# Editing an antibody against a carboxypeptidase regulatory-like domain

The target, a carboxypeptidase regulatory-like domain-containing protein from Betaproteobacteria: MSRRRVLLQAALGAAMLCLAPKDAAQPFMGQTVPVQGQLVSRNQGPVPGLTVFLLHPMLGRSMPSITDQYGRFGWVAIPLRPEAYFLEIYWGPNLVYRQAVQVMQPLTIAPIFL

The starting antibody Fv: VH: QVQLQESGPGLVKPSETLSLTCTVSGGSVSGRSQQWGWIRQPPGKGLEWIGSIFEGERTLYNPSLKSRVTISVDTSKNQFSLKMNSMTAADTAVYYCARRDFDDYEDYDYLSGNYFEYWGQGTLVTVSS VL: QSALTQPPSVSGAPGQRVAISCTGSSATIGPYTAVHWYQQLPRTAPKLLIYGNKKRPSGVPDRFSGSQSGTSASLVITGLQPEDEADYFCQSFDLNLDSGVFGTGTKVTVL

The two are predicted to dock like this:
């Protein structure tokens, strides 16, 4: 299975998809990107101290991002996935906002008004 | 307290379609932040994830099976189902339904992943002529 | 084929410590995925034993513990008891295959 298949795939060029000799044990070849955004109150002030997650149905929740004094949140490295993530915002234990977002490139989420 | 029970035929002929149903009690199949899955285990072998449905609408499938698998929900009966086309002897296995509940916000941790907390007892499906 | 490899079997006497490895790659075990563990007693469904690398669900004894380092994970059973004789599977998500994956399984034998 095997070496010949690897050679043929390599000859097909830069579609490189990492056409490795073995299917298991390949290192992760995908990319991660930054994601960021900002929470704004309906009074147009910042909304600090809320917990923001990205949730992927198979990967689970990201590291929590706590909004700062300007209501900003973000992550430096979120895996690119074809499935949408859900952006979830918690006030203490309560889910107060949820939106599906596509993470296909570096992403700045439009300001969210609470 | 969530309970799951698989039902369906124990014997399927080659090339036919398997249809299994998981009946849920103690929870809702269409509940927010809930994931329902199918996993199989060939006799004497390991576990294989078949696919899942999230919040009653978003399906995710094992890519090796995706072309012949459909998972769906019937909210009126509180059930979710597996349909698998073109069965072969290699598909003989115990089939389990299972659930994960993301709605528990006390789970603050990152890297929660997709794990299955509640499992049905499993049903053996034999593919035989 | 599974992208998570476990030893086929481990054994120990009652009271001893055993460890079960789950070996993957950065696509299956790393900063973007979590490892879960299931116990399967003979002729029963799997039971969640460890989730999120190291957390125990309610009702699982604290002699079961999980850890993750690099591209490997480990389940440790201390104070081994006869009822721990079972099959054990790790699980994660494979970022290259875009699939949930289970480990190859380990039979624990209590001597």
């Amino acid at each position: 299975m095997s070496r010949r298949r690897v050679l043929l795939q390599a000859a097909l060029g830069a579609a490189m998809l990492c056409l490795a000799p073995k299917d298991a044990a390949q290192p992760f070849m995908g990319q991660t990107v930054p994601v960021q955004g900002q929470l704004v109150s309906r009074n147009q002030g910042p909304v600090p101290g809320l917990t923001v997650f990205l949730l992927h149905p198979m990967l689970g929740r990201s590291m929590p991002s706590i909004t700062d004094q300007y209501g900003r949140f973000g992550w430096v490295a979120i895996p690119l996935r074809p499935e949408a993530y859900f952006l979830e915002i918690y006030w203490g234990p309560n889910l107060v906002y949820r939106q599906a977002v596509q993470v296909m490139q570096p992403l700045t989420i439009a300001p969210i008004f609470l | 307290q969530v309970q799951l029970q698989e039902s369906g035929p124990g014997l399927v002929k080659p090339s036919e379609t398997l249809s299994l149903t998981c009946t849920v009690s103690g929870g809702s199949v269409s509940g927010r932040s809930q994931q329902w899955g199918w996993i199989r285990q060939p006799p004497g072998k390991g576990l294989e994830w078949i696919g899942s449905i999230f919040e009653g609408e978003r399906t995710l499938y094992n890519p090796s099976l995706k072309s012949r698998v459909t998972i769906s929900v019937d909210t009126s009966k509180n059930q979710f189902s597996l349909k698998m086309n073109s069965m072969t002897a290699a598909d003989t296995a115990v089939y389990y339904c299972a659930r994960r509940d993301f709605d528990d916000y006390e789970d603050y941790d990152y890297l929660s992943g997709n794990y299955f907390e509640y499992w049905g007892q499993g049903t053996l499906v034999t593919v035989s002529s | 084929q599974s992208a998570l490899t476990q030893p086929p079997s481990v054994s120990g006497a009652p009271g001893q410590r055993v460890a079960i490895s789950c070996t993957g790659s950065s696509a299956t075990i790393g900063p973007y995925t979590a490892v879960h563990w299931y116990q399967q007693l003979p002729r029963t469904a799997p039971k969640l034993l460890i989730y999120g690398n190291k957390k125990r669900p309610s009702g699982v004894p604290d002699r079961f513990s999980g850890s993750q380092s690099g591209t490997s994970a480990s389940l440790v059973i201390t104070g081994l008891q006869p009822e721990d004789e079972a099959d054990y599977f790790c699980q994660s998500f494979d970022l290259n295959l875009d699939s949930g994956v289970f480990g190859t399984g380990t039979k624990v034998t209590v001597l």

The site centred on target residues Pro57 to Met63, where hydrophobic side chains lay beside accessible backbone groups. The heavy chain (HC) covered this stretch and reached Phe86 and Arg98, while the light chain (LC) extended to Phe28, Met29 and Arg81.

Antibody residues are labelled HC or LC, and unlabelled residues belong to the target; numbering is sequential along each chain. All structures and binding effects were predicted by computer, and none was measured. Each variant was built from and compared with the best design so far, called the reference.

## Contacts across both chains

The first variant combined HC E55M, HC D109E and LC S26G. HC Glu55 had formed a salt bridge with Arg98, HC Asp109 had grazed Arg61, and LC Ser26 had hydrogen-bonded to the Phe28 backbone. Computed against the reference, the set was strongly negative for binding. No reliable complex emerged. Methionine cannot preserve the salt bridge, a plausible cost, although the other edits may have contributed.

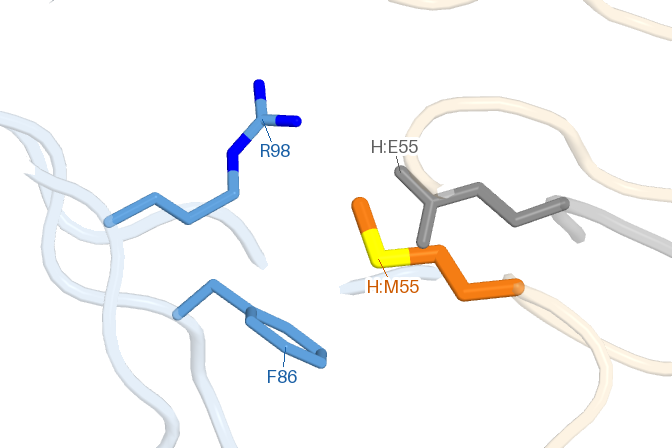
HC E55M, with the old side chain gray, the new one orange, and target Phe86 and Arg98 blue. These views use one predicted model apiece and draw its polar contacts as dashes; the text goes by what most predictions agree on, which may be fewer bonds.

HC F102L and HC Y110N replaced two aromatic residues. HC Phe102 had rested on Leu55 and bonded through its backbone to Arg61, while HC Tyr110 had lain against Ser62 and Met63. In the prediction, the pair seemed binding-neutral, and it was not kept. HC Leu102 retained Leu55, and HC Asn110 only brushed Met63. New contacts elsewhere, including HC Tyr105 with Phe53, may have offset the losses.

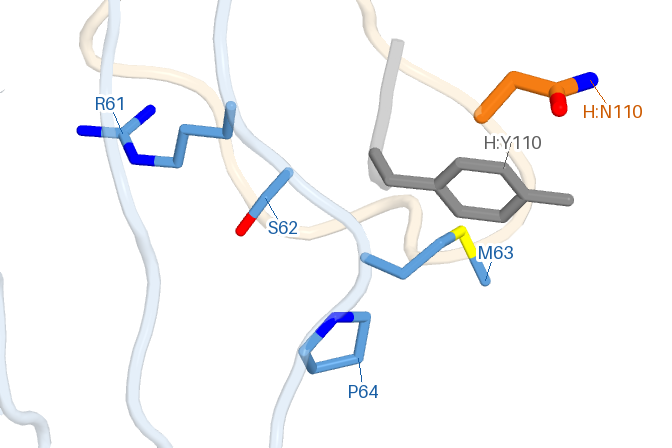
HC Y110N beside target Arg61, Ser62, Met63 and Pro64.

Next came HC Y108F, LC N96D and LC G100H. LC Asn96 had hydrogen-bonded to the backbone of Pro27 and Met29, while HC Tyr108 and LC Gly100 had lightly touched Phe53 and Met58, respectively. Introduced together, the edits were a large setback for predicted binding. The antibody could not be placed with confidence, leaving the cause unresolved, though aspartate lacks asparagine's side-chain donor for backbone carbonyls.

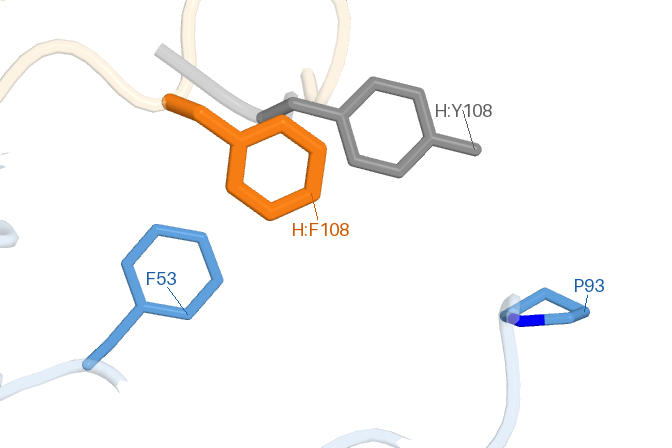
HC Y108F near target Phe53 and Pro93.

HC R58K was paired with LC F93Y. HC Arg58 had contacted Glu83 and Ala84, bonding to the latter's backbone, and LC Phe93 had met Met58, Leu59 and Arg81. The computed effect on binding was negative. LC Tyr93 kept the hydrophobic contacts and hydrogen-bonded to Arg81, but HC Lys58 merely skimmed Glu83. Lysine probably could not reproduce the reach and bonding geometry of arginine.

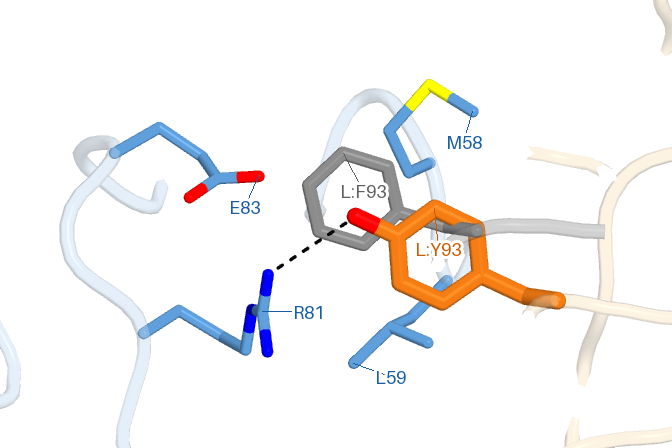
LC F93Y among target Met58, Leu59, Arg81 and Glu83.

## The heavy chain along the central stretch

HC R32M and HC G113W altered an arginine that lay against Leu95 and a glycine that shared a backbone hydrogen bond with Leu59. The pair appeared to hurt modelled binding severely. No dependable arrangement was found. A glycine so close to the target's main chain may leave no room for an indole ring.

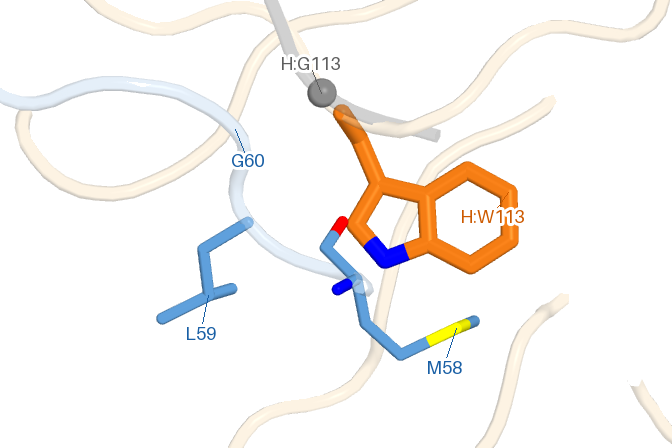
HC G113W, overlaid on the reference pose, with target Met58, Leu59 and Gly60.

The following variant carried HC L60F and HC Y110F. HC Leu60 had contacted Pro57, Met58 and Glu83, and HC Tyr110 had contacted Ser62 and Met63. These edits were a predicted improvement for binding, and both entered the reference. HC Phe60 kept the same partners. HC Phe110 now lay along Leu59 to Ser62, reached Pro79 and Tyr85, and formed a backbone hydrogen bond with Arg61. Losing the hydroxyl plausibly let the ring settle among nonpolar groups, although neither edit was tested alone.

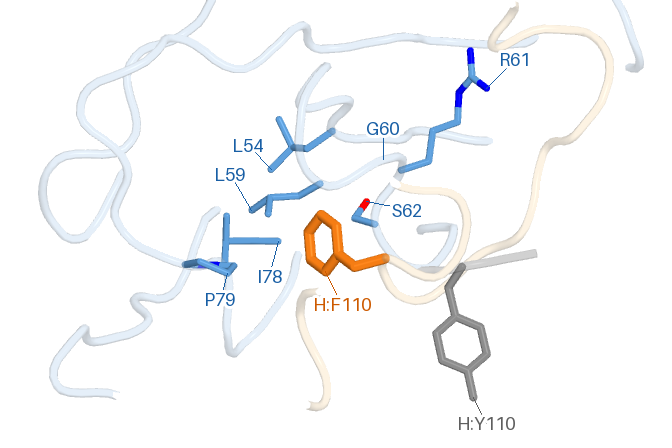
HC Y110F, with the old binder overlaid on the new pose, near target Leu59 to Ser62, Ile78 and Pro79.

HC F60L restored leucine against Pro57, Met58 and Glu83, while HC S112D replaced a serine in faint contact with Gly60 and Arg61. Computed against the new reference, the pair was strongly negative for binding. It yielded no trustworthy structure. Because HC Leu60 had supported a defined complex earlier, a carboxylate near the target backbone was a possible cause.

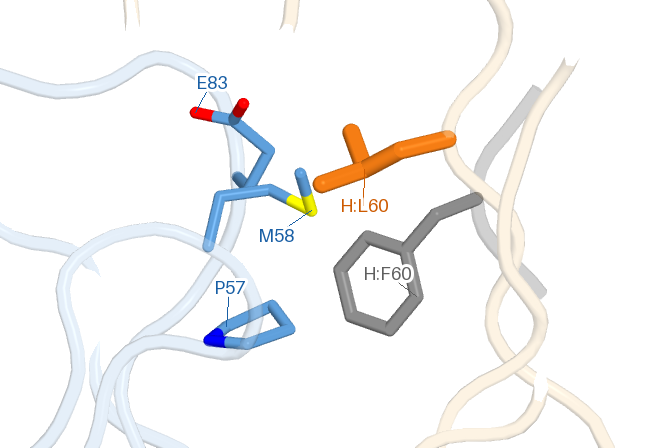
HC F60L against target Pro57, Met58 and Glu83.

The same HC F60L reversion was then combined with HC Y108F. In this reference, HC Tyr108 rested on Phe53, Met63 and Pro64. The combination seemed to hurt predicted binding badly, and the binding mode was uncertain. Both variants containing HC Y108F had fared poorly, suggesting a role for the hydroxyl that the contacts did not reveal.

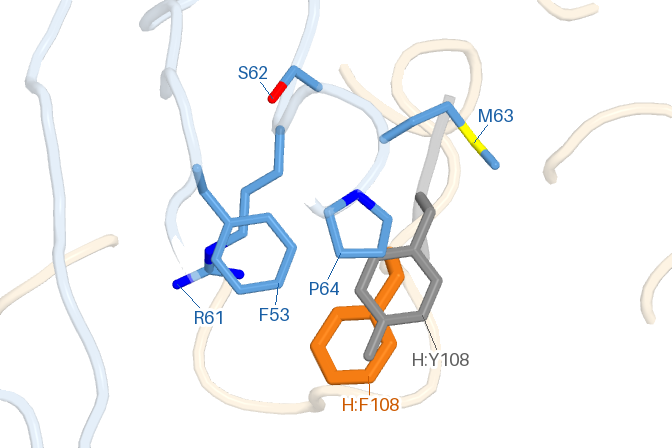
HC Y108F with target Phe53 and Arg61 to Pro64.

## Aromatic contacts and their neighbours

HC Y108S removed the ring that met Phe53, Met63 and Pro64, and LC F93W enlarged the one that met Met58, Leu59 and Arg81. Together they were a major setback for modelled binding. HC Ser108 contacted only Arg61, LC Trp93 retained only Met58, and LC Tyr32 lost Phe28. Serine was probably too small to cover its patch, while tryptophan may have fitted its own poorly.

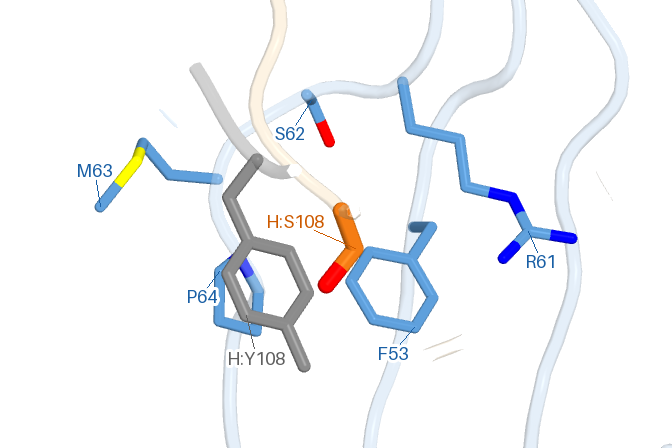
HC Y108S with target Phe53, Arg61, Met63 and Pro64.

HC F54Y added a hydroxyl to the ring seated on Leu55, Pro57 and Phe86, while LC F93I replaced the ring beside Met58, Leu59 and Arg81. The computed result was strongly negative for binding, with no credible complex to inspect. Both positions may prefer a flat, nonpolar side chain of phenylalanine's size.

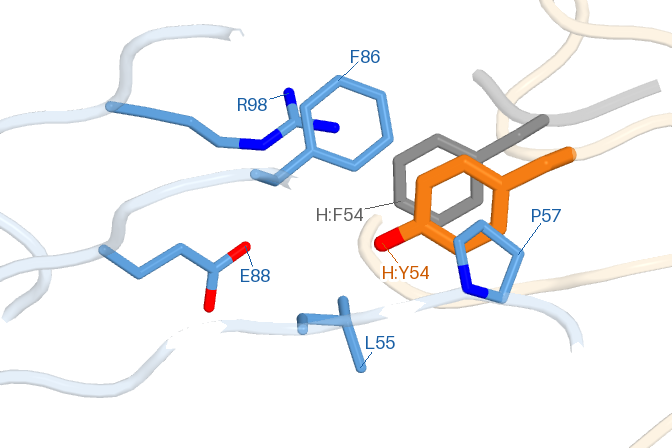
HC F54Y near target Leu55, Pro57, Phe86, Glu88 and Arg98.

HC F110L came with LC N96K. HC Phe110 had spanned Leu59 to Ser62, Pro79 and Tyr85, whereas LC Asn96 now only skirted Gln26 to Met29. The pair seemed to hurt binding in the prediction. The antibody shifted, leaving HC Leu110 against Ala77 and LC Lys96 against Met29, and HC Tyr108 lost Phe53. Despite some new contacts elsewhere, hydrophobicity alone appeared insufficient at HC position 110.

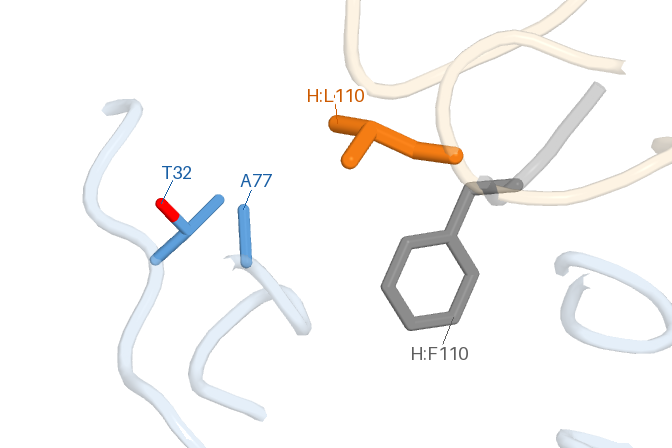
HC F110L, with the old binder overlaid on the new pose, near target Thr32 and Ala77.

HC F102E and HC S112N followed. HC Phe102 had touched Leu55 and Pro57 and bonded through its backbone to Arg61, while HC Ser112 had grazed Gly60 and Arg61. Introduced into this binder, the edits improved predicted binding, and both were carried forward. HC Asn112 hydrogen-bonded to the Arg61 backbone, while HC Glu102 found no lasting partner. HC Tyr105 gained contact with Arg61 and HC Asp109 paired its backbone with that of Ser62, although LC Tyr32 lost Phe28. The benefit may have come from a better fit of the whole third HC loop.

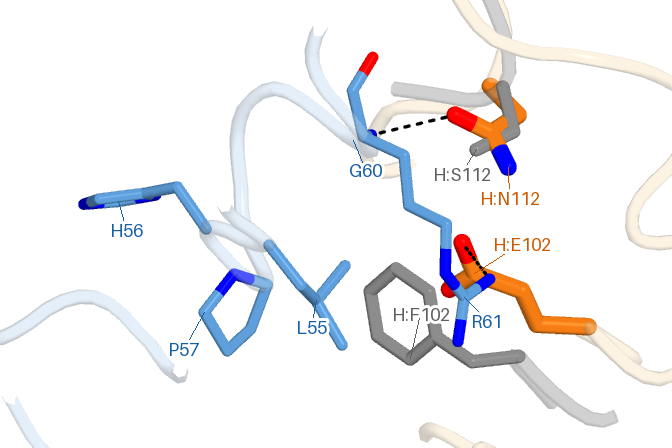
HC F102E and HC S112N beside target Leu55 to Pro57, Gly60 and Arg61.

HC F54D and HC E102Y changed a phenylalanine now contacting Pro57, Phe86 and Arg98, and the unpartnered glutamate. Computed against the updated reference, they were strongly negative for binding. No reliable placement emerged. Even with Arg98 nearby, a short, charged aspartate was probably a poor substitute on this largely hydrophobic patch.

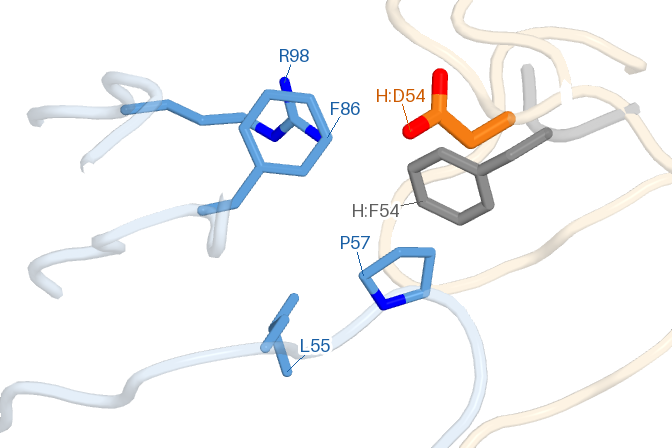
HC F54D near target Leu55, Pro57, Phe86 and Arg98.

HC F110G and LC Y32G each removed a ring. HC Phe110 had covered Leu59 to Ser62, Ile78 and Pro79, and LC Tyr32 had touched Thr32 and Pro79. The pair appeared to hurt modelled binding greatly. Both glycines made only glancing contacts, and the antibody moved, gaining backbone bonds to Met58 and Leu59 but losing that of HC Arg58 to Ala84. The rings flanking Pro79 likely helped to fix its orientation.

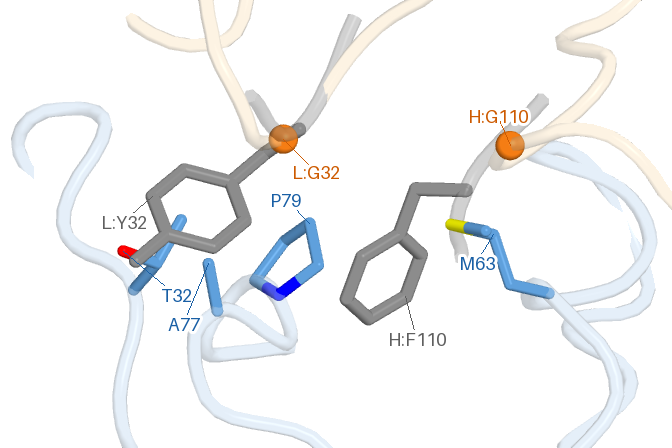
HC F110G and LC Y32G, with the old binder overlaid on the new pose, near target Thr32, Met63, Ala77 and Pro79.

## Around target Met29 and Met58

Another variant combined HC Q35L, LC N96S and LC D98S. HC Gln35 had hydrogen-bonded to the Pro57 backbone, and LC Asn96 had brushed Phe28 and Met29. LC Asp98 had formed a salt bridge with Arg81 but sat near the like charge of Glu83. The set was an improvement for predicted binding and became the reference. HC Leu35 met Met58, LC Ser96 touched Met29 and shared a backbone bond with Phe28, and LC Ser98 hydrogen-bonded to both Arg81 and Glu83. A neutral hydroxyl plausibly suited these opposite charges, but any of the edits could have supplied the gain.

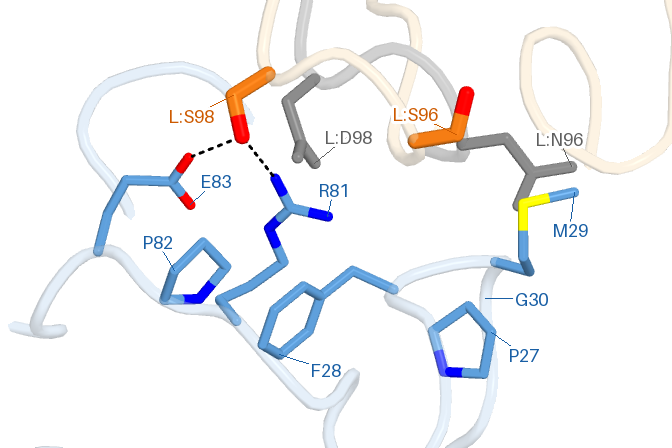
LC D98S and LC N96S with target Pro27 to Gly30 and Arg81 to Glu83.

HC N114Y and LC S96F enlarged two residues lying close to the target's main chain. HC Asn114 had rested on Met58 and shared a backbone bond with it, while LC Ser96 had engaged Phe28 and Met29. The computed outcome was strongly negative for binding, and the complex was poorly defined. Bulky rings may have prevented the close approach that backbone pairing requires.

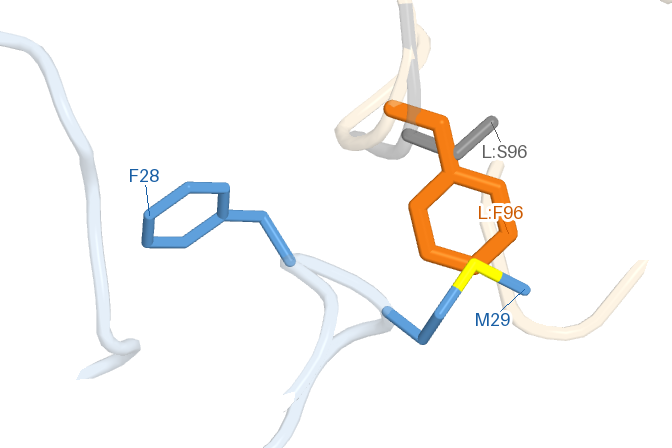
LC S96F, overlaid on the reference pose, beside target Phe28 and Met29.

HC F110W was paired with HC G113K. HC Phe110 had lain against Leu59 to Ser62, Pro79 and Tyr85, and HC Gly113 had skimmed Met58 to Gly60. In the prediction, the pair seemed to hurt binding severely. HC Trp110 kept broad contact but lost the backbone bond to Arg61. HC Lys113 touched Gly60 and formed a backbone bond with Met58. Elsewhere, HC Trp49 lost Met58, and HC Tyr105 lost Phe53 and Tyr90, suggesting that the added bulk disturbed the wider fit.

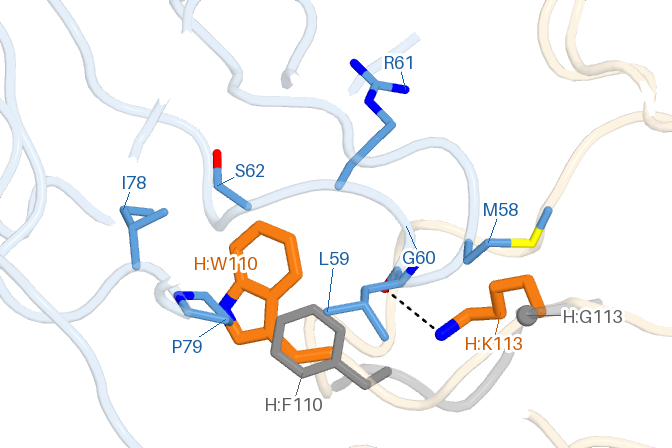
HC F110W and HC G113K, with the old binder overlaid on the new pose, near target Met58 to Ser62, Ile78 and Pro79.

## The whole interface

The best design carried HC Q35L, L60F, F102E, Y110F and S112N, with LC N96S and D98S. It was predicted to bind far better than the starting antibody, through a confidently modelled interface.

Its sequence: VH: QVQLQESGPGLVKPSETLSLTCTVSGGSVSGRSQLWGWIRQPPGKGLEWIGSIFEGERTFYNPSLKSRVTISVDTSKNQFSLKMNSMTAADTAVYYCARRDEDDYEDYDFLNGNYFEYWGQGTLVTVSS VL: QSALTQPPSVSGAPGQRVAISCTGSSATIGPYTAVHWYQQLPRTAPKLLIYGNKKRPSGVPDRFSGSQSGTSASLVITGLQPEDEADYFCQSFDLSLSSGVFGTGTKVTVL

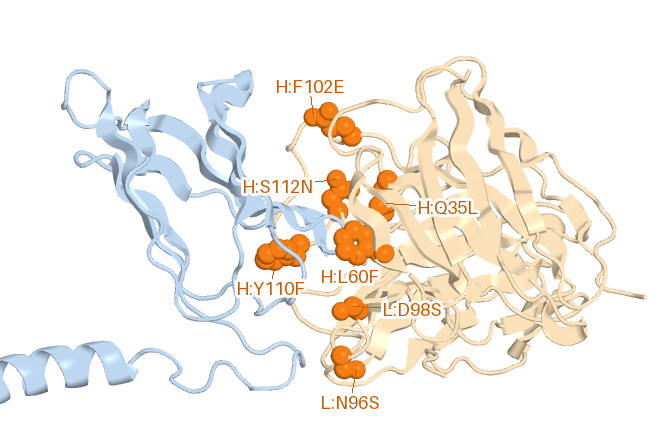
The final complex, with the target pale blue, the antibody pale orange and the changed side chains as orange spheres.

The predictions favored a hydrophobic surround for Pro57, Met58 and Leu59, supplied by HC Leu35, HC Trp49, HC Phe54, HC Phe60 and LC Phe93. They also favored phenylalanine at HC 110, reaching Pro79 and Tyr85, and tyrosines at HC 105 and 108 over Phe53. A ring at HC 102 was dispensable.

Among polar contacts, they favored backbone pairing along Met58 to Ser62, with compact residues at HC 112 to 114. At the edges, the preferred design had HC Glu55 opposite Arg98, HC Arg58 at Ala84, LC Ser96 beside Phe28, and neutral LC Ser98 between Arg81 and Glu83.

Since edits always came in groups, these preferences remain inferences. On that evidence, the changes to avoid were added bulk at HC 113, HC 114 or LC 96, aspartate at HC 54 or HC 112, and even conservative replacement of HC Phe54, HC Tyr108, HC Phe110 or LC Phe93.